# Mutating a minibinder against an Aquimarina DUF6438 protein

The binder covers a surface of strands and adjoining loops on a DUF6438 domain-containing protein from Aquimarina, where nonpolar patches lie among charged side chains. All structures and binding effects here are predictions and may be mistaken.

Target sequence: MKYLVMLLALLNFSCSSTKKTPLTSAEDDILIYYSKSPCNGKCPVYDLWIFKDGSIAYSGINNVSVKGKINKKLSKEEFESLKATLTKDPKENITFKRKRDKSITTLNINNKEYKYYTTSASNYIKVLDSKLKDIVSKIMQNTASTI

Starting binder sequence: QPPPYPFDAEDLRRFGFADPRLAFEPLDDEEMYRNFMAIMARFEDEETEDRFMDYYLRYRRLRRQ

The 65-residue binder meets this surface mainly through its second and third helices. Each mutant is built on and compared with the baseline, the best design so far.

## M to W at position 40, E to Y at 49, R to I at 60, R to M at 61

This mutant ranks far worse and cannot be placed reliably. The mutations remove third-helix charges that pair with target R98 and R100 (position 49), D47 (60), and E27 and E113 (61). Losing these salt bridges is a plausible cause, though the bulkier residue at 40 may contribute.

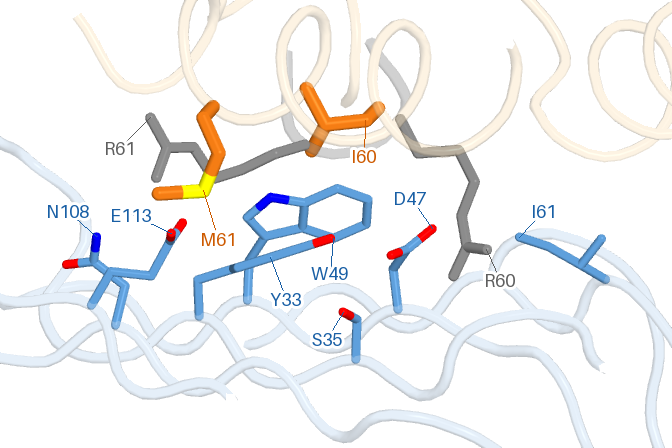
R to I at 60 and R to M at 61 near target Y33, D47 and E113, with old side chains gray, new ones orange and target residues blue. These views use one predicted model apiece and draw its polar contacts as dashes; only those that persist from model to model count as bonds in the text.

## D to E at position 29, E to Q at 49, Y to F at 56, L to A at 62

Predicted affinity decreases sharply, and no dependable pose emerges. Mild-looking mutations can still matter: glutamine lacks the charge that pairs with target R98 and R100, and a longer acid at 29 may misalign the hydrogen bond to target S59.

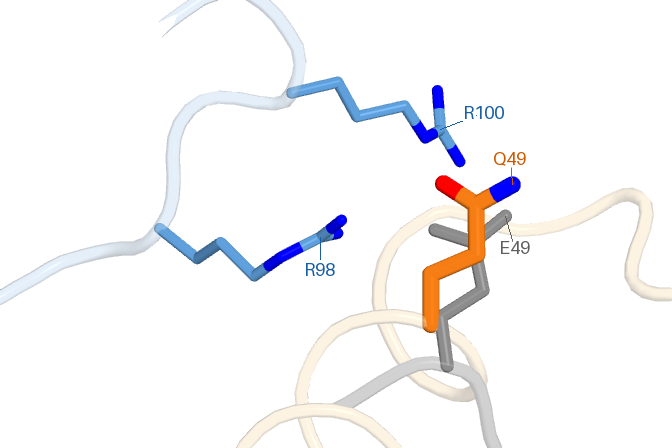
E to Q at 49, overlaid on the baseline pose, with target R98 and R100.

## E to Q at position 30, E to T at 46, R to P at 60, Q to N at 65

The mutant underperforms badly in silico. The binder shifts, and position 30 loses its salt bridge to target K67. Position 60 gives up target D47, I61 and the backbone of K36 and Y46, although binder R61 takes over D47. Proline may also distort the third helix.

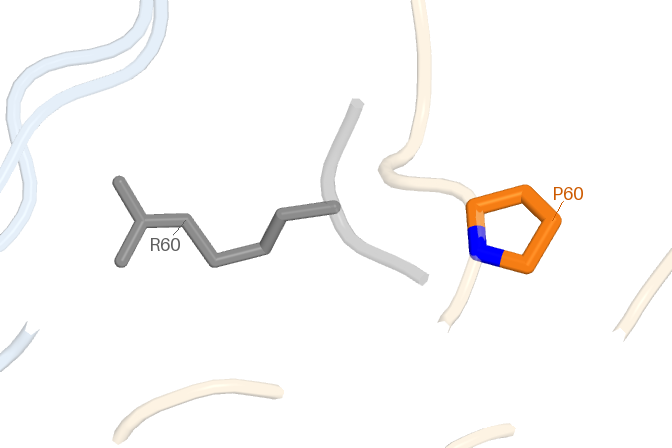
R to P at 60, with the baseline overlaid on the new pose and no target residue nearby.

## F to L at position 17, R to E at 21

The ranking is essentially unchanged. Neither loop position holds a steady contact before or after, which may explain why even a charge reversal is tolerated.

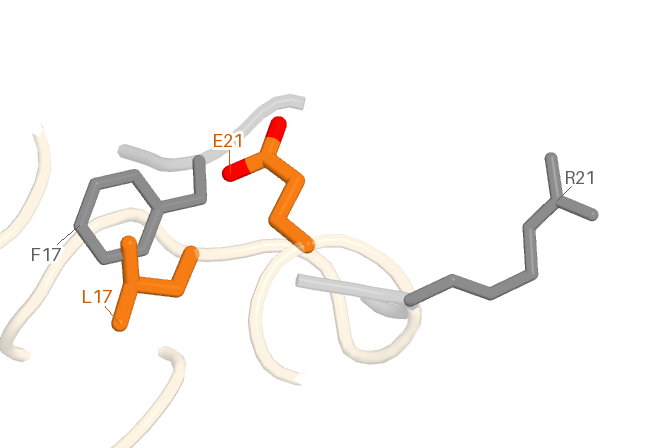
F to L at 17 and R to E at 21, with the baseline overlaid on the new pose and no target residue nearby.

## P to G at position 26, R to P at 64

Predicted affinity increases, and this mutant becomes the baseline. Position 26 stays off the interface, while 64 surrenders a salt bridge to target D29 and packing against I30, W49 and F51. Binder Q65 now rests on target W49. The tail may settle more favorably, but the contacts do not clearly explain the gain.

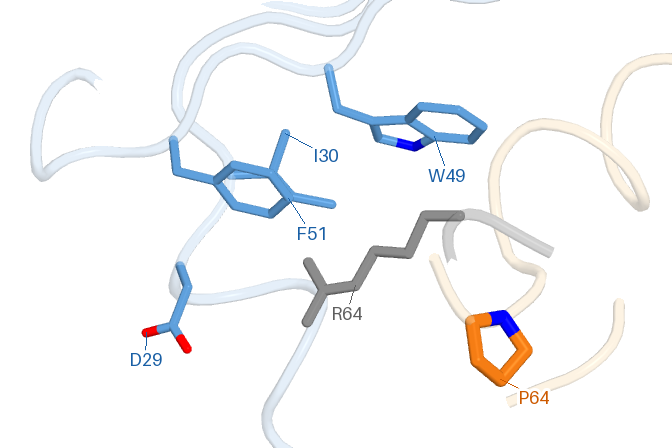
R to P at 64 with target D29, I30, W49 and F51.

## E to R at position 30, F to K at 36, D to G at 50, R to I at 61

These mutations are predicted to destabilize the complex severely, leaving its arrangement uncertain. They remove the charges paired with target K67, R98, E27 and E113, and replace the aromatic ring against target P38 with a charged chain. Any of these could be responsible.

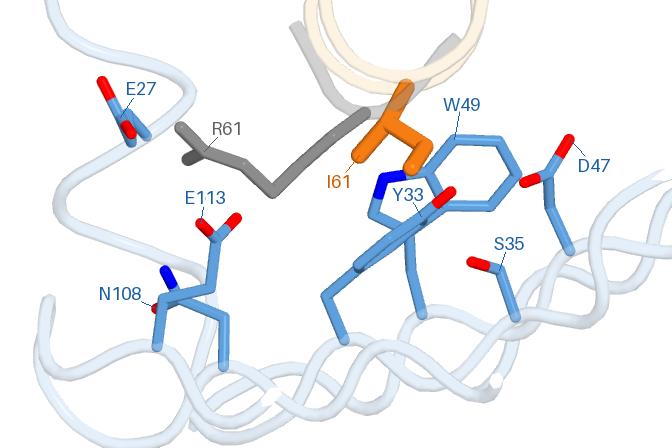
R to I at 61, overlaid on the baseline pose, with target E27, Y33, W49 and E113.

## P to V at position 6, D to I at 19, D to E at 54, Y to A at 59

The mutant performs about as well as the baseline in silico. Only position 54 had a steady contact, a salt bridge to target K115, and its loss suggests that this pair is dispensable.

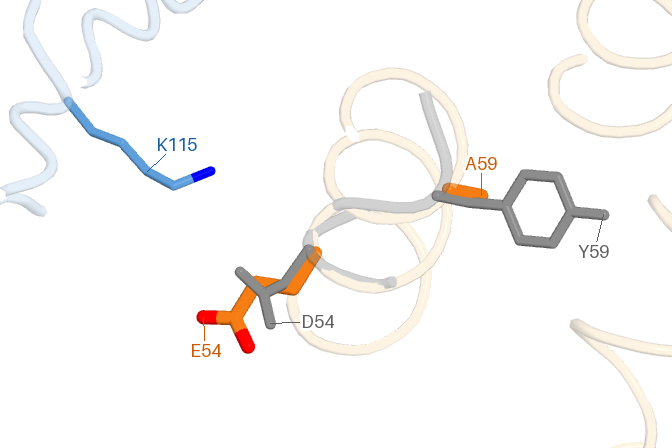
D to E at 54 and Y to A at 59 with target K115.

## E to K at position 30, L to V at 62

This pair ranks worse. Lysine at 30, on the second helix, cannot keep the salt bridge to target K67, since both are positive. That seems the likelier cause, as position 62 only grazed target E27, though binder R61 also loses its bridge to that residue.

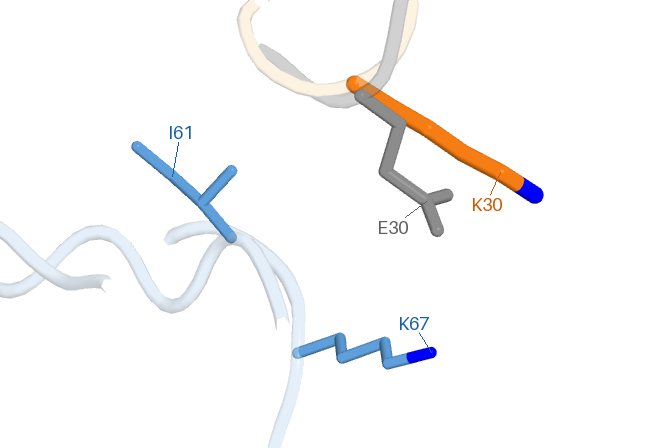
E to K at 30 with target I61 and K67.

## Y to L at position 33, L to A at 57

Predicted affinity decreases. Leucine at 33 still lies against target P38, I61 and N62 but has no hydroxyl to hydrogen-bond with N62. Alanine at 57 no longer reaches target S37. Either loss could loosen the fit.

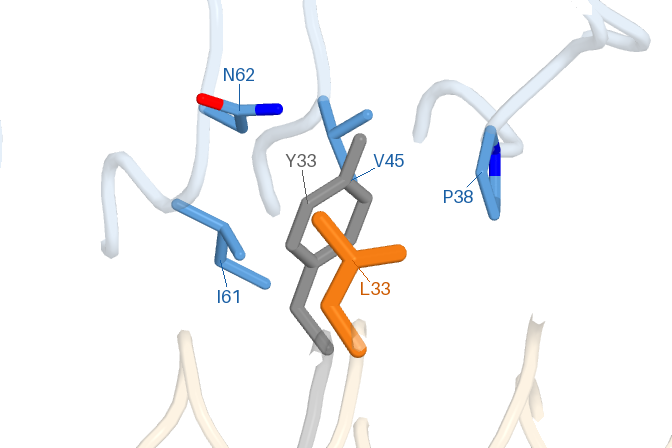
Y to L at 33 with target P38, V45, I61 and N62.

## Y to P at position 33, E to D at 46, D to G at 54, L to F at 57

The mutant ranks far worse. Position 33 retains only target P38, and the binder shifts, losing its hydrogen bond to target S59 and salt bridges to R98 and R100. Phenylalanine at 57 adds packing on target T106, but proline and glycine probably weaken the two binding helices.

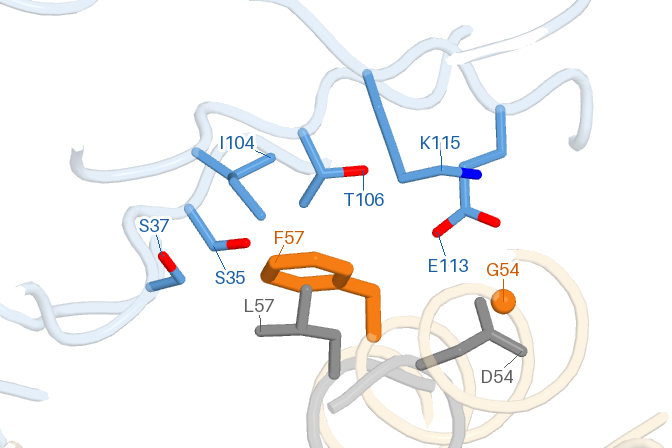
L to F at 57 and D to G at 54 with target S37, T106, E113 and K115.

## P to Y at position 4, P to V at 6, F to E at 15, F to P at 17

Predicted affinity is about the same. These positions, in the first helix and nearby loops, have no lasting target contact in either design, consistent with their tolerance of very different side chains.

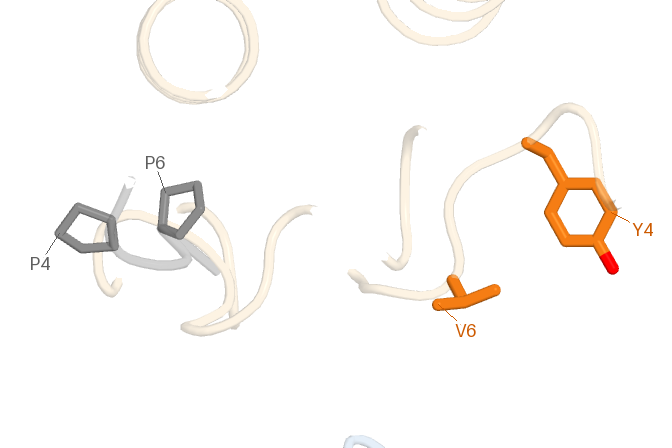
P to Y at 4 and P to V at 6, with the baseline overlaid on the new pose and no target residue nearby.

## M to I at position 53, R to Y at 61, L to F at 62, Q to S at 65

The mutant underperforms in silico. Tyrosine at 61 keeps the backbone hydrogen bond to target W49 and lies against E27, I30, Y33 and N108, but forfeits the salt bridges to E27 and E113. Position 65 loses its hold on target W49 and A57. New packing at 53 and 62 apparently does not compensate.

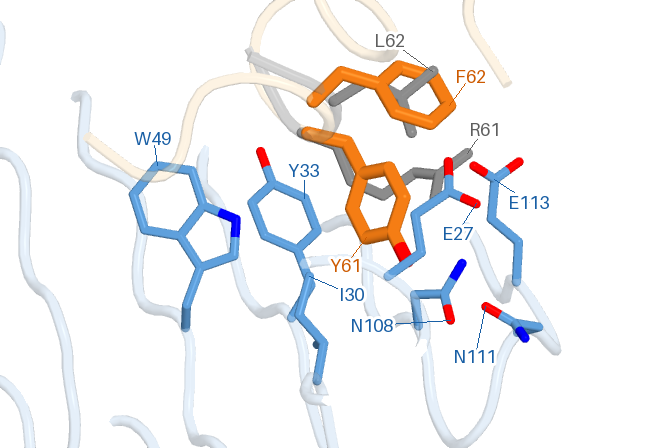
R to Y at 61 and L to F at 62 with target E27, I30, Y33 and E113.

## F to L at position 36, M to L at 37, E to F at 49, R to K at 60

Predicted affinity decreases steeply. Lysine at 60 still pairs with target D47 but loses the backbone hydrogen bonds to K36 and Y46, suggesting that arginine's branched tip offers more than charge. However, the pose also shifts, position 36 leaves target P38, and 49 loses its salt bridges.

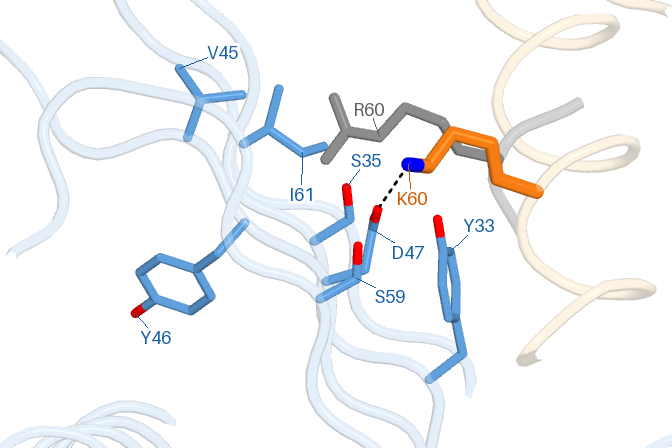
R to K at 60 with target Y46, D47 and I61.

## D to V at position 19, R to E at 34, N to Q at 35, R to E at 58

These mutations are predicted to stabilize the complex and are carried into a new baseline. None forms a favorable contact itself, and binder E58 even sits near the like-charged target E113. Elsewhere, binder E46 and D50 engage target R100, and D50 hydrogen-bonds to the backbone of R98, while some other salt bridges lapse. The benefit may be indirect, perhaps from a more negative binder facing this basic loop.

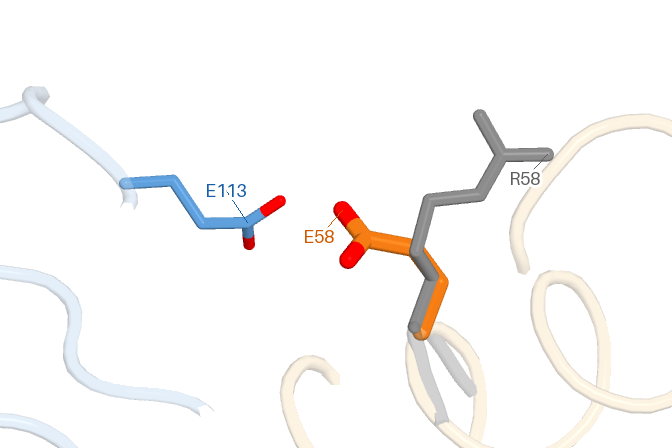
R to E at 58 with target E113.

## E to D at position 49, D to N at 50, R to K at 61, L to D at 62

This mutant ranks worse. The shorter acid at 49 hardly reaches target R100, and neutral asparagine at 50 loses the salt bridges to R98 and R100. Lysine at 61 swaps target E27 for E113 and drops the hydrogen bond to W49. A looser grip on the basic loop is one likely cause.

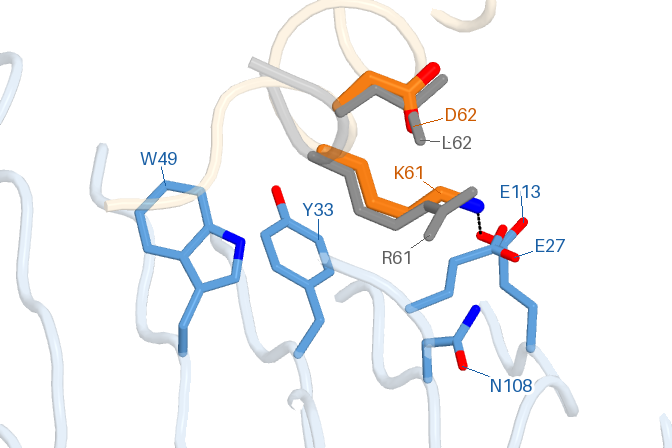
R to K at 61 and L to D at 62 with target E27, Y33, W49 and E113.

## D to L at position 29, M to G at 53

The pair is predicted to destabilize the complex greatly. Leucine still touches target I61 but cannot hydrogen-bond to S59. Glycine removes the packing on target S37 and may make the third helix too flexible, which would fit binder E46 and D50 losing contacts with target R100.

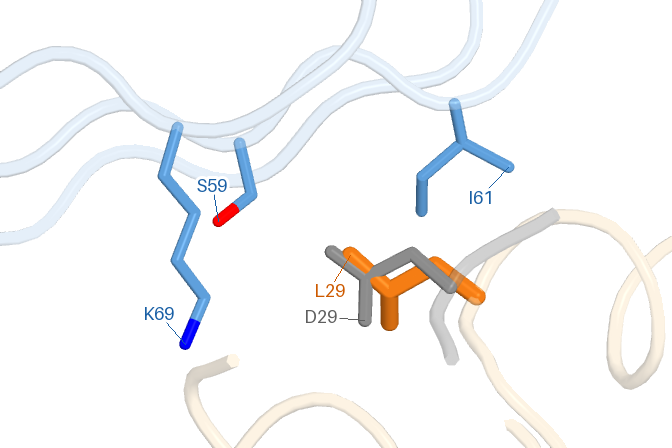
D to L at 29 with target S59, I61 and K69.

## Y to T at position 33, E to Y at 46, R to N at 60, R to M at 61

The mutant severely underperforms in silico and has no reliable pose. It lacks the ring covering target P38, I61 and N62, and both arginines that paired with target D47 and E27. Their individual contributions cannot be separated.

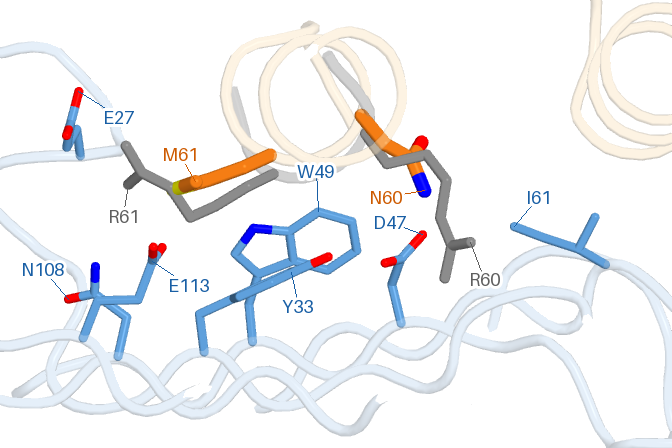
R to N at 60 and R to M at 61, overlaid on the baseline pose, with target E27, D47 and W49.

## F to Y at position 36, E to D at 49, R to V at 63, P to Q at 64

Predicted affinity decreases. Positions 36 and 49 keep their contacts with target P38 and R100, and glutamine at 64 gains a hydrogen bond to K69. Valine, however, abandons the links that binder R63 makes to target D47, W49 and S59. This may be the main cost, alongside lost hydrogen bonds to target N62 and R98.

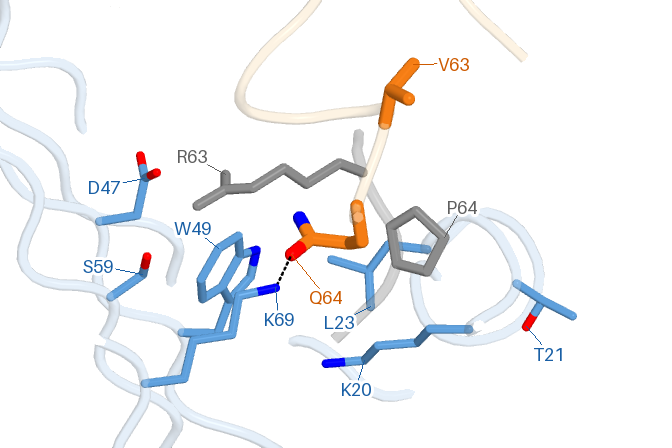
R to V at 63 and P to Q at 64 with target D47, W49, S59 and K69.

## The best design and what the target favors

The best design ranks far better than the start and has a confidently predicted interface. It combines P to G at position 26 and R to P at 64 with D to V at 19, R to E at 34, N to Q at 35 and R to E at 58.

Final binder sequence: QPPPYPFDAEDLRRFGFAVPRLAFEGLDDEEMYEQFMAIMARFEDEETEDRFMDYYLEYRRLRPQ

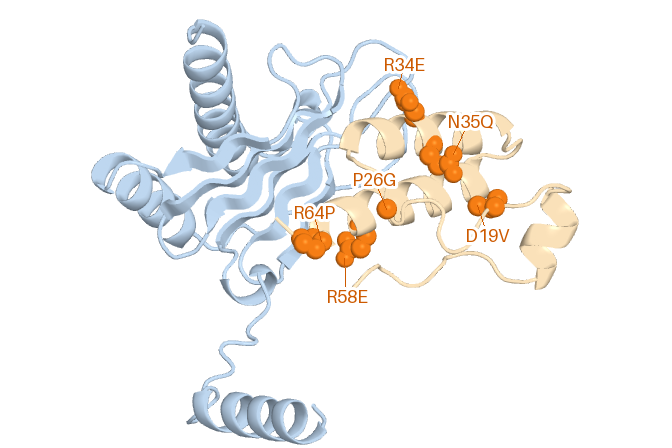
The final complex, with the target pale blue, the binder pale orange and side chains differing from the start as orange spheres.

Because every mutant carries several mutations, preferences at single positions are inferences. The predictions favor arginine at binder position 60, reaching target D47 and the nearby backbone; every mutant replacing it ranks far worse. They also favor arginines at 61 and 63, facing target E27, Y33, D47 and W49.

Binder acids suit the basic patches: E30 for target K67, and E49 and D50 for the loop bearing R98 and R100. Binder D29 supplies a hydrogen bond to target S59. Around target S37 and P38, the predictions favor aromatic rings at binder positions 33, 36 and 56 and sizable nonpolar side chains at 53 and 57, with tyrosine at 33 also bonding to target N62.

The changes to avoid are neutralizing or reversing these key charges, shrinking the packing residues, and placing proline or glycine within the binding helices. The tested positions near the binder's N-terminus appear much more tolerant.